# Side-chain replacements in a nanobody against a *Nitratireductor* DUF1488 protein

A site that mixes charged and nonpolar groups poses a chemical problem: a binder must cover hydrocarbon without stranding nearby charges away from water. This site, on a DUF1488 domain-containing protein from *Nitratireductor* sp., combined an arginine-rich strand edge with a helix bearing both glutamates and hydrophobic residues. All structures and binding outcomes described here came from computation, not measurement.

Target sequence: MQRLDLRSVRYDRLSGSVLFDARNCVVEVSLEALEALYKRKFDPEEAIVFAVREAKRLTVLAGRIPADDGKIHITTNMLLNDGLFGAENGS

Starting nanobody (VHH): QVQLVESGGGLVQAGGSLRLSCAASGSIGNILGMGWYRQAPGKERELVAAIMRNGSIGYADSVKGRFTISRDNAKNTVYLQMNSLKPEDTAVYYCNFMRASDGPTEIEVKQYWGKGTPVTVSS

Folding the sequences together gives this model.
């Protein structure tokens, strides 16, 4: 199980993604994927806050995917189709 | 260096109200957001409410319409007004501040947590 380190989280401007350190890899989720989940626009700082809010879901999803070159990329489809854990619109 | 101090918890009957406060001690700048989480015995910590720097607010579905988050930026303080309390709201409530460090390639965020304030809602 990939446990996300929530004590320090970052947004990478080049990839447009929020990054979490995990046990042996980096887990990333794009700003656009988060916007699709919440059906609203985010600035980068909002993307970080809402990604941390989704940490439980992201941990579960990251556990289903092998890392590629030390990175696990969580896609929009994975977020939107995570019905097993009762995906909900926040706010 | 930064400490968060919660207050306002306690014992209350179902249907009652409580107001939680959380203030940052020390110098804290560039706050992205403030929020409240709760953890009931045997359960995972869950988000209750958050308020962002730009004024955006989010609530957990279980508290919408009953709880109101607010802030006083001059005092670096976040509040949670809890109305129509139910036994299911019994938990330790933790405040959370998120601080950003903005750089040219990355924005880093650190979280600060309070020690928690217990809330018990009796039936």
């Amino acid at each position: 199980m990939q446990r996300l380190d929530l004590r320090s989280v970052r947004y990478d401007r080049l990839s447009g993604s929020v990054l979490f350190d995990a046990r042996n890899c980096v887990v990333e989720v794009s700003l656009e994927a988060l916007e699709a989940l919440y059906k609203r626009k985010f600035d980068p700082e909002e993307a970080i806050v809402f990604a941390v809010r989704e940490a439980k879901r992201l941990t579960v999803l990251a556990g289903r995917i092998p890392a590629d070159d030390g990175k696990i990329h969580i896609t929009t489809n994975m977020l939107l189709n995570d019905g097993l854990f009762g995906a909900e619109n926040g706010s | 260096q930064v400490q968060l101090v919660e207050s306002g918890g306690g014992l209350v009957q179902a249907g009652g109200s409580l107001r939680l406060s959380c203030a940052a001690s020390g110098s804290i700048g560039n706050i992205l957001g403030m929020g409240w989480y709760r953890q009931a015995p045997g359960k995972e910590r869950e988000l209750v409410a958050a308020i962002m720097r730009n004024g955006s607010i989010g609530y957990a579905d279980s508290v919408k319409g009953r709880f109101t988050i607010s802030r006083d930026n001059a005092k670096n303080t976040v509040y949670l007004q809890m109305n129509s309390l139910k036994p299911e709201d019994t938990a330790v409530y933790y405040c959370n501040f998120m601080r950003a460090s903005d750089g040219p390639t990355e924005i880093e965020v650190k979280q600060y947590w309070g020690k928690g304030t217990p809330v018990t809602v009796s039936s």

Residues were numbered sequentially along each chain, not by an antibody scheme. In the starting model, the binder's CDR3 loop paired its backbone with the target strand from Val9 to Arg13, while CDR1 and CDR2 faced the target helix around Glu45, Glu46, Val49 and Phe50. Every replacement was made in the binder, and each round was built on and compared with the best design so far.

## Round 1: p.Glu106Met + p.Glu108Leu

Predicted affinity was essentially unchanged by p.Glu106Met + p.Glu108Leu, and the starting design was retained. In CDR3, Glu106 had formed a salt bridge with target Arg10 while lying near the like-charged Asp12. Met106 lost the bridge but rested against Asp12, and Leu108 settled against Arg10, which Glu108 had only grazed. Relief of repulsion and new packing may have offset the lost attraction.

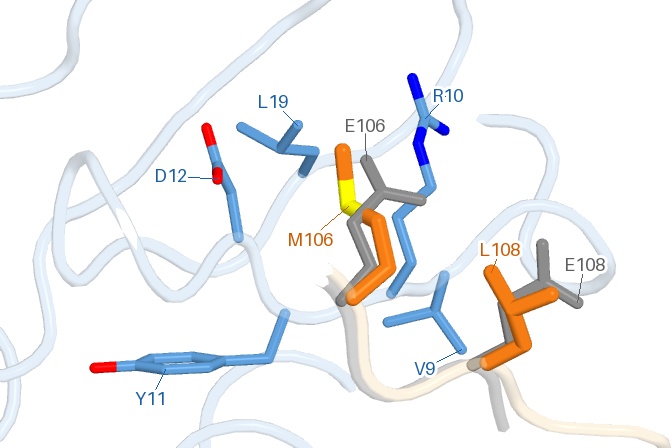
The p.Glu106Met + p.Glu108Leu replacements beside target Arg10, Tyr11 and Asp12, with old side chains in gray, new ones in orange and target residues in blue. Throughout, dashed lines are the polar contacts of just the one model drawn; only those that persist from model to model count as bonds in the text.

## Round 2: p.Gly103Asp + p.Glu106Tyr

The pair p.Gly103Asp + p.Glu106Tyr was strongly disfavored by the calculation and was discarded. Gly103 had hydrogen-bonded through its backbone to target Arg13, and Glu106 had paired with Arg10. The variant could not be placed reliably on the target, so neither its new contacts nor each replacement's share of the loss could be established.

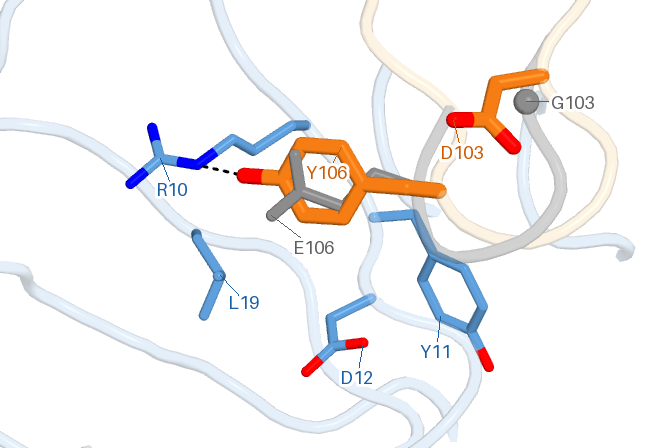
The p.Gly103Asp + p.Glu106Tyr replacements, with target Arg10, Tyr11 and Asp12.

## Round 3: p.Ile57Thr + p.Gly103Asp

With p.Ile57Thr + p.Gly103Asp, the nanobody was predicted to bind far worse, and the pair was rejected. Ile57 in CDR2 had made no persistent contact with the target, whereas Gly103 had bonded to target Arg13. Again no trustworthy binding geometry emerged. The aspartate shared with the previous round was a suspect, although it had not been tested alone.

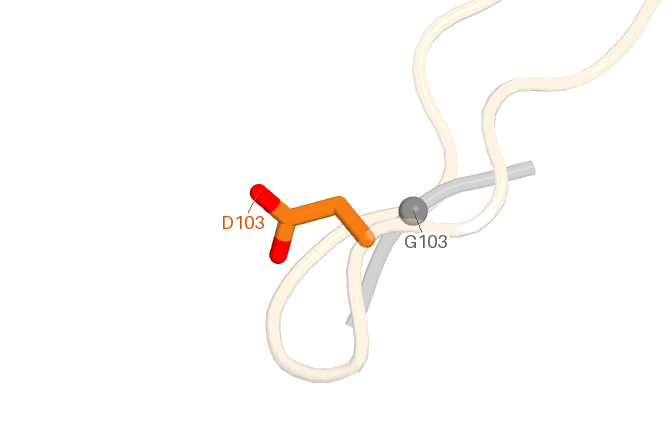
The p.Gly103Asp replacement, with no target residue near enough to be drawn.

## Round 4: p.Gly103Asp

On its own, p.Gly103Asp was expected to reduce affinity, and it was not kept. The binder's placement was again uncertain. An acid near target Arg13 might seem complementary, but the original bond had come from the backbone. Glycine permits backbone angles that other residues adopt poorly, and the loop probably needed that freedom. The loss was smaller than in either pair, suggesting that the partner replacements had also cost something.

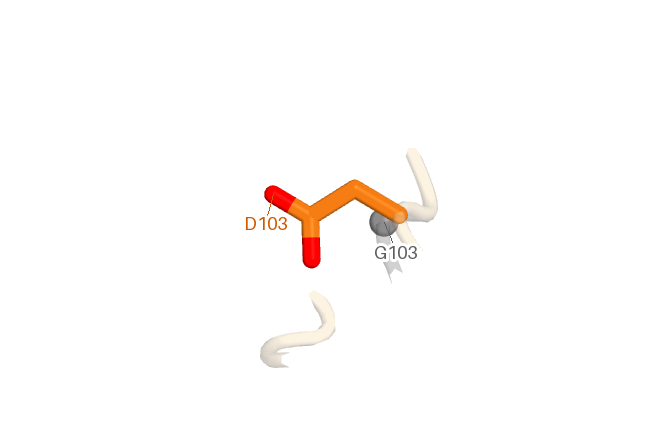
The single replacement p.Gly103Asp, with no target residue within drawing range.

## Round 5: p.Tyr59Ala + p.Pro104Thr

The modelled interaction got weaker with p.Tyr59Ala + p.Pro104Thr, so both were dropped. Tyr59 in CDR2 had only brushed target Ser91, as Pro104 in CDR3 had Arg13, and the variant gave no dependable arrangement. Such marginal contacts did not explain the result; either residue may have supported the binder's own shape.

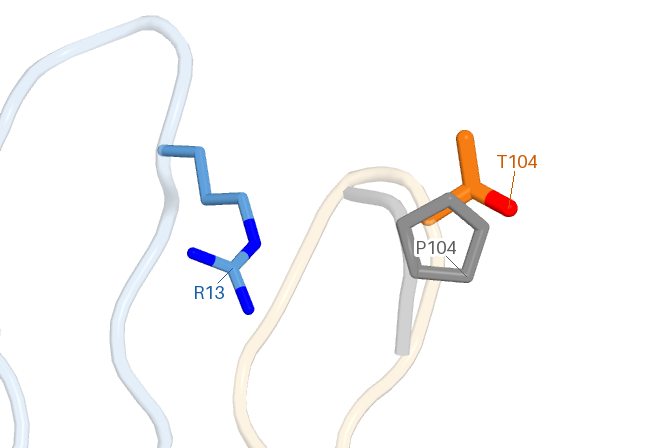
The p.Pro104Thr replacement near target Arg13.

## Round 6: p.Pro104Ser + p.Glu108Asp

Predicted affinity was lower for p.Pro104Ser + p.Glu108Asp, leaving the starting design in place. Pro104 had lain at the fringe of target Arg13, and Glu108 at the fringe of Val9 and Arg10. The new complex was too uncertain to interpret. Losing proline's rigid ring may have loosened CDR3, although the shortened acid could also have contributed.

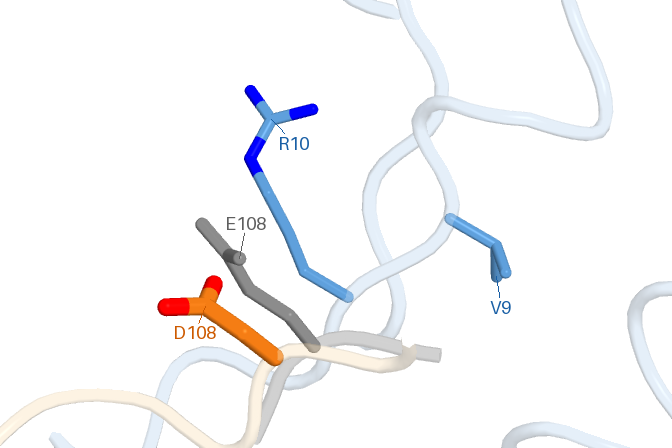
The p.Glu108Asp replacement near target Val9 and Arg10.

## Round 7: p.Leu32Ile

The replacement p.Leu32Ile was favored by the calculation and became part of the best design so far. In CDR1, leucine and isoleucine both lay against target Glu45 and Val49, so the contacts did not account for the gain. Isoleucine branches closer to the backbone, which may have steadied the loop or improved the fit against the helix.

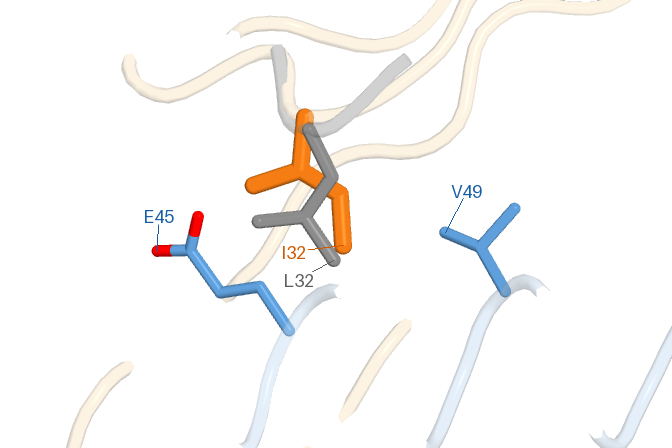
The p.Leu32Ile replacement beside target Glu45 and Val49.

## Round 8: p.Met52Leu + p.Gln111Phe

The combination p.Met52Leu + p.Gln111Phe was expected to enhance affinity, and both replacements were carried forward. In CDR2, Leu52 kept methionine's contacts with target Glu46 and Val49 but lost Phe50. In CDR3, Gln111 had hydrogen-bonded to the backbone of target Leu6. Phe111 instead paired backbone to backbone with Arg7 and laid its ring against Arg7, Val9, Ile48 and Val52. Covering this largely nonpolar patch was a plausible source of the gain, though neither replacement was isolated.

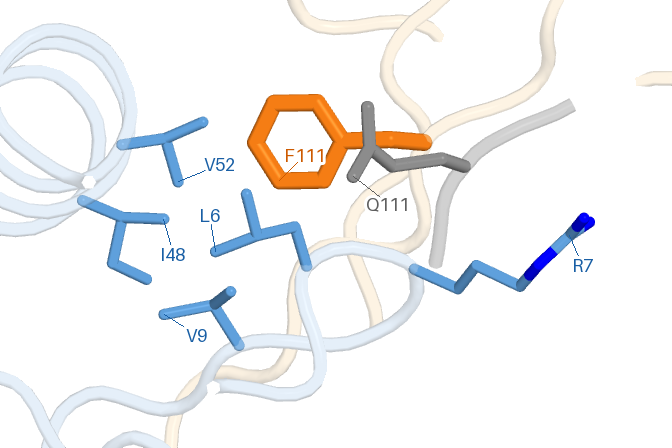
The p.Gln111Phe replacement among target Leu6, Arg7, Val9, Ile48 and Val52.

## Round 9: p.Arg53Gly + p.Asp102Pro

The variant carrying p.Arg53Gly + p.Asp102Pro was predicted to bind worse and was set aside. Binder Arg53 in CDR2 had formed a salt bridge with target Glu45, and Asp102 in CDR3 another with target Arg13. Gly53 had no lasting contact, and Pro102 only skimmed Arg13. A new bridge from framework Glu44 to target Arg3 evidently did not compensate.

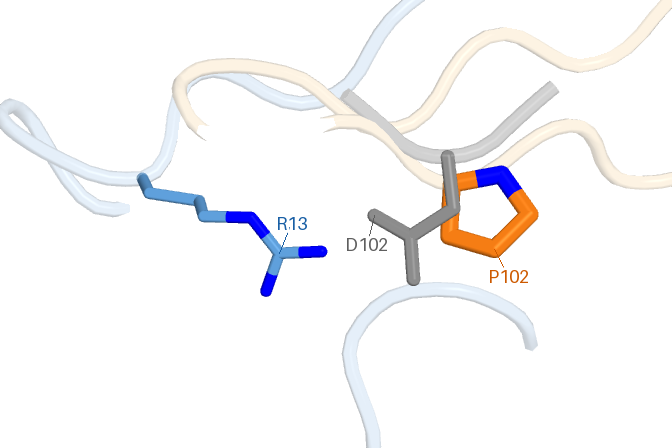
The p.Asp102Pro replacement near target Arg13.

## Round 10: p.Val109Thr + p.Phe111Leu

The modelled interaction got much weaker with p.Val109Thr + p.Phe111Leu, and the pair was rejected. Thr109 preserved valine's backbone pairing with target Val9 and its contact with Ile48, and added a hydrogen bond to the Val9 backbone. Leu111 lay against target Leu6 and Arg7 but no longer reached Val9, Ile48 or Val52. Reduced coverage and a hydroxyl in nonpolar surroundings could each have been costly.

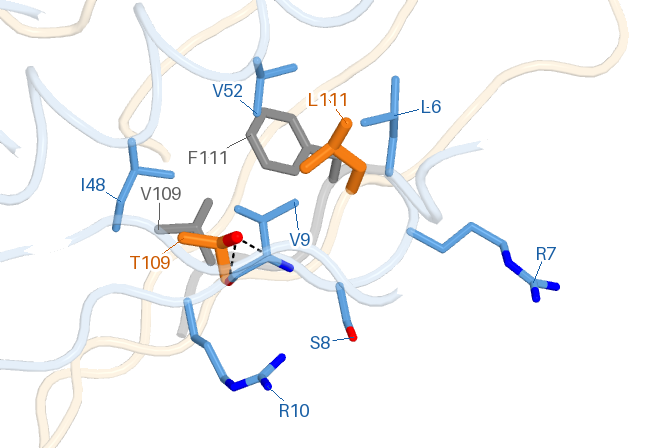
The p.Val109Thr + p.Phe111Leu replacements, with target Leu6, Arg7, Val9, Ile48 and Val52.

## Round 11: p.Glu106Val + p.Val109Met

The calculation disfavored p.Glu106Val + p.Val109Met, and neither was adopted. Val106 gave up the salt bridge to target Arg10 and made only glancing contact with Tyr11 and Asp12. Met109 kept the pairing with target Val9 and reached beyond Ile48 to Glu45 and Val49. That wider reach brought no net benefit, perhaps because a flexible side chain is costly to immobilize, or because Val106 offered little in place of the bridge.

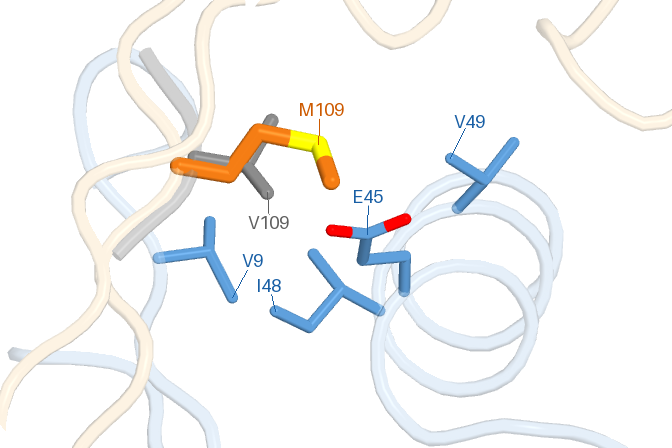
The p.Val109Met replacement beside target Val9, Glu45, Ile48 and Val49.

## Round 12: p.Ile32Arg + p.Leu52Arg

Introducing p.Ile32Arg + p.Leu52Arg lowered predicted affinity, so the best design so far stood. Arg32 stayed against target Glu45 and gained a salt bridge with it, but Arg52 lost leucine's hold on target Glu46 and Val49. Although the nearby acids made positive charge look suitable, an exposed ion pair probably could not repay the loss of nonpolar packing.

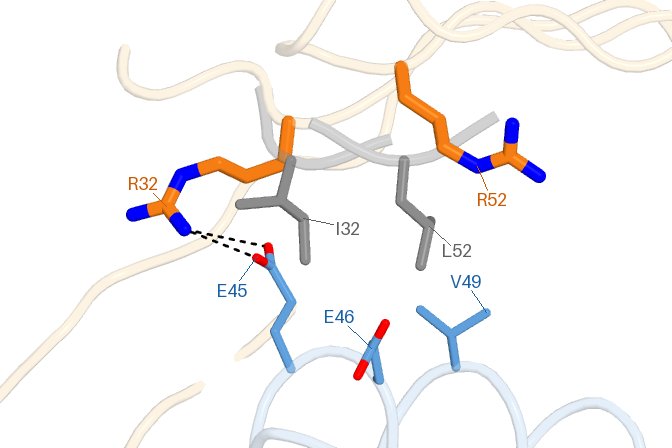
The p.Ile32Arg + p.Leu52Arg replacements near target Glu45, Glu46 and Val49.

## Round 13: p.Ile32Asn

With p.Ile32Asn alone, the binder was predicted to bind worse, and isoleucine was retained. Asn32 hydrogen-bonded to target Glu45, where Ile32 had simply rested against it. Water competes effectively for such bonds, and the result suggested that this position was better served by hydrocarbon contact with the glutamate.

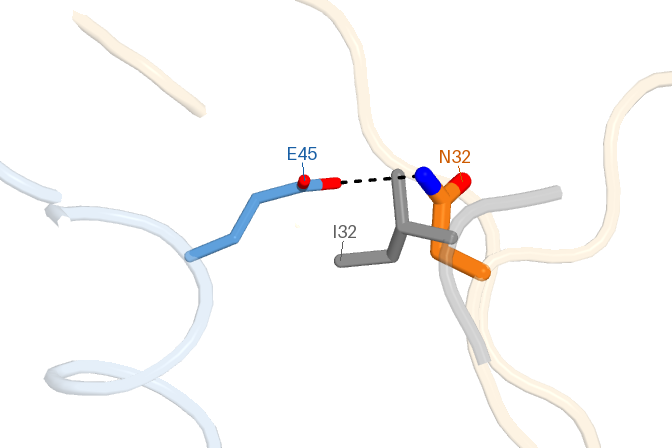
The p.Ile32Asn replacement beside target Glu45.

## Round 14: p.Glu108Asp + p.Phe111His

The pair p.Glu108Asp + p.Phe111His was expected to reduce affinity and was not carried forward. Glu108 had by then been hydrogen-bonded to target Ser8 and in contact with Arg10; the shorter Asp108 only grazed Val9 and Arg10. His111 bonded to the backbone of target Leu6, as glutamine had, and lost phenylalanine's packing and its pairing with Arg7. A smaller, polar ring seemed a poor substitute, although both positions had lost contacts.

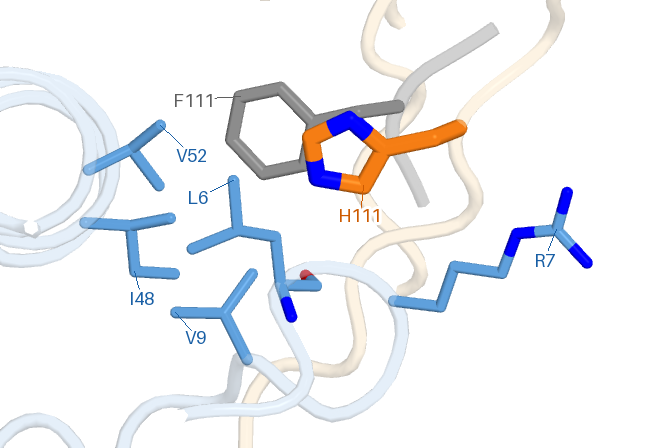
The p.Phe111His replacement among target Leu6, Arg7, Val9, Ile48 and Val52.

## Round 15: p.Asp102Pro

The modelled interaction was about as strong with p.Asp102Pro as without it, and Asp102 stayed. Proline exchanged the salt bridge to target Arg13 for a faint contact, so that bridge appeared dispensable. By inference, the loss in round 9 owed more to removing binder Arg53, the partner of target Glu45.

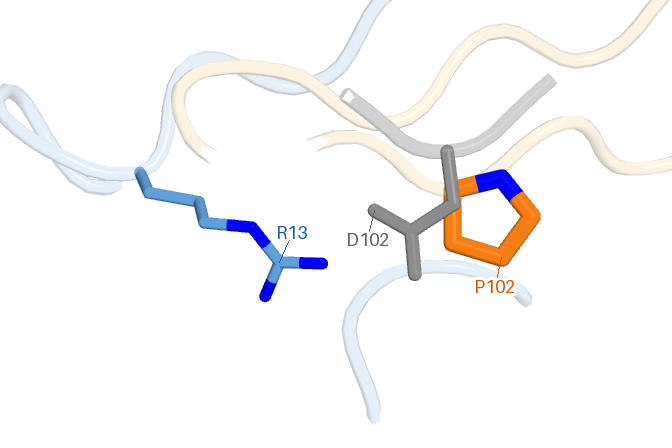
The single replacement p.Asp102Pro beside target Arg13.

## Round 16: p.Gly33Ala + p.Gly58Val

Predicted affinity was much higher with p.Gly33Ala + p.Gly58Val, and both entered the best design so far. Neither glycine had made sustained contact with the target. Ala33 in CDR1 came just within reach of target Val49, while Val58 in CDR2 nestled against target Phe50 and Arg53. Framework Asp61 also gained a salt bridge with that arginine, although Glu108 lost its contacts with target Ser8 and Arg10. Filling space beside the helix probably helped, as might a stiffer backbone, but the replacements were not tested separately.

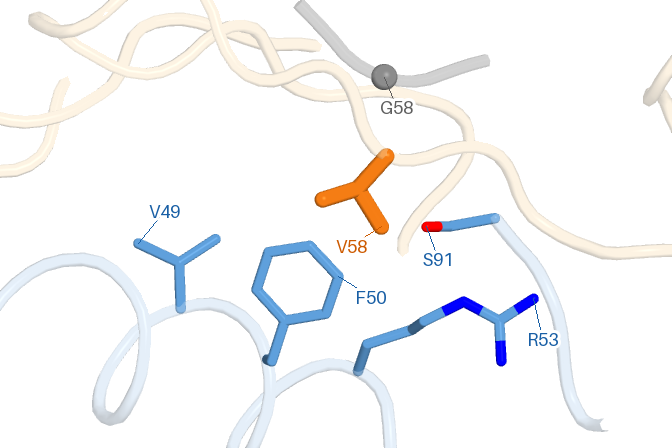
The p.Gly58Val replacement beside target Val49, Phe50 and Arg53.

## Round 17: p.Gly103Ala + p.Val109Pro

The calculation disfavored p.Gly103Ala + p.Val109Pro, and the pair was discarded. Ala103 lost the backbone bond to target Arg13, and Glu106 lost its salt bridge to target Arg10. Pro109 kept valine's contacts with target Val9 and Ile48, but proline lacks the amide hydrogen used in strand pairing. Either replacement may have distorted CDR3, and new framework contacts did not make up the difference.

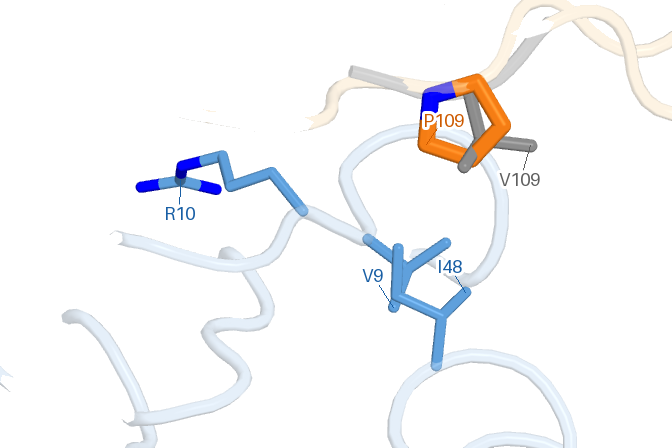
The p.Val109Pro replacement near target Val9, Arg10 and Ile48.

## Round 18: p.Asn54Arg + p.Val109Leu

With p.Asn54Arg + p.Val109Leu, the nanobody was predicted to bind far worse, and the pair was rejected. In CDR2, Asn54 had hydrogen-bonded to target Glu46 and lain against it; Arg54 instead formed a salt bridge with Asp43. Leu109 touched target Ile48 and paired with the Val9 backbone, but both it and Phe111 lost their packing against Val9. The longer side chains may have disturbed a close fit at either position.

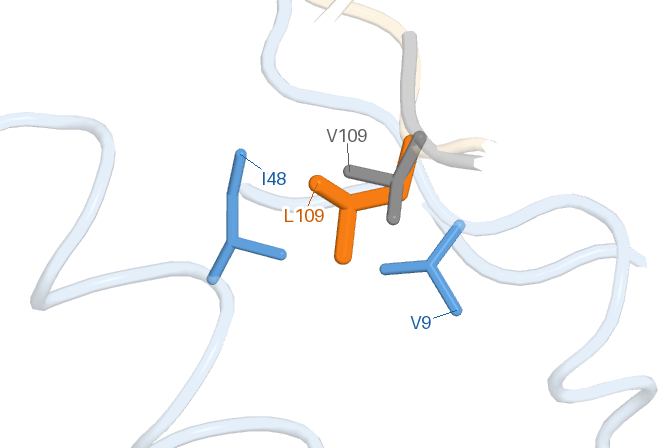
The p.Val109Leu replacement beside target Val9 and Ile48.

## The final design and the preferences of the site

The best design overall came from round 16 and carried p.Leu32Ile + p.Gly33Ala + p.Met52Leu + p.Gly58Val + p.Gln111Phe. It was predicted to bind far better than the starting nanobody, and its interface was modelled with confidence.

Final sequence: QVQLVESGGGLVQAGGSLRLSCAASGSIGNIIAMGWYRQAPGKERELVAAILRNGSIVYADSVKGRFTISRDNAKNTVYLQMNSLKPEDTAVYYCNFMRASDGPTEIEVKFYWGKGTPVTVSS

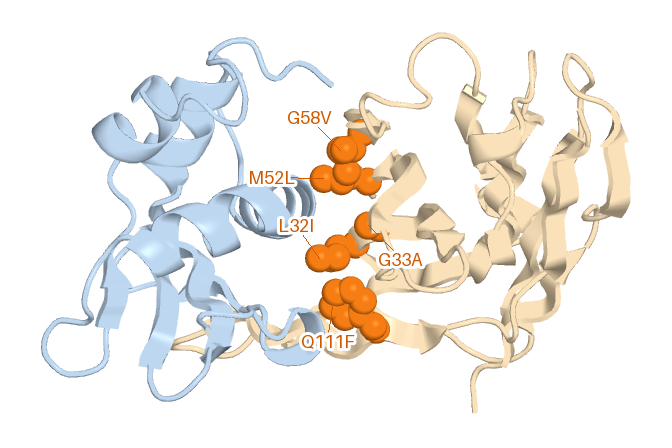
The whole final complex, with the target in pale blue, the binder in pale orange and side chains that differ from the start as orange spheres.

Along the target helix, the predictions favored compact nonpolar side chains: Ile32 against Glu45, Leu52 against Glu46 and Val49, and Val58 against Phe50 and Arg53, accompanied by Ala33. Polar partners bordered this packing, with binder Arg53 meeting target Glu45, Asn54 and Ser56 meeting target Glu46, and Asp61 meeting target Arg53.

Along the target strand, the favored CDR3 kept glycine at 103 and proline at 104, paired the backbones of Thr105 and Ile107 with target Arg13 and Tyr11, and covered nonpolar surface with Ile107, Val109 and Phe111. The phenylalanine finally rested against target Leu6, Arg7 and Val9. The acids at binder positions 102 and 106 appeared more negotiable.

The predictions argued most directly against aspartate at binder position 103 and asparagine at 32. Designs that replaced Asn54, Val109 or Phe111 also fared worse, though always with a second replacement present. Overall, the calculations favored close nonpolar packing and a preserved CDR3 shape over new hydrogen bonds or salt bridges gained at their expense.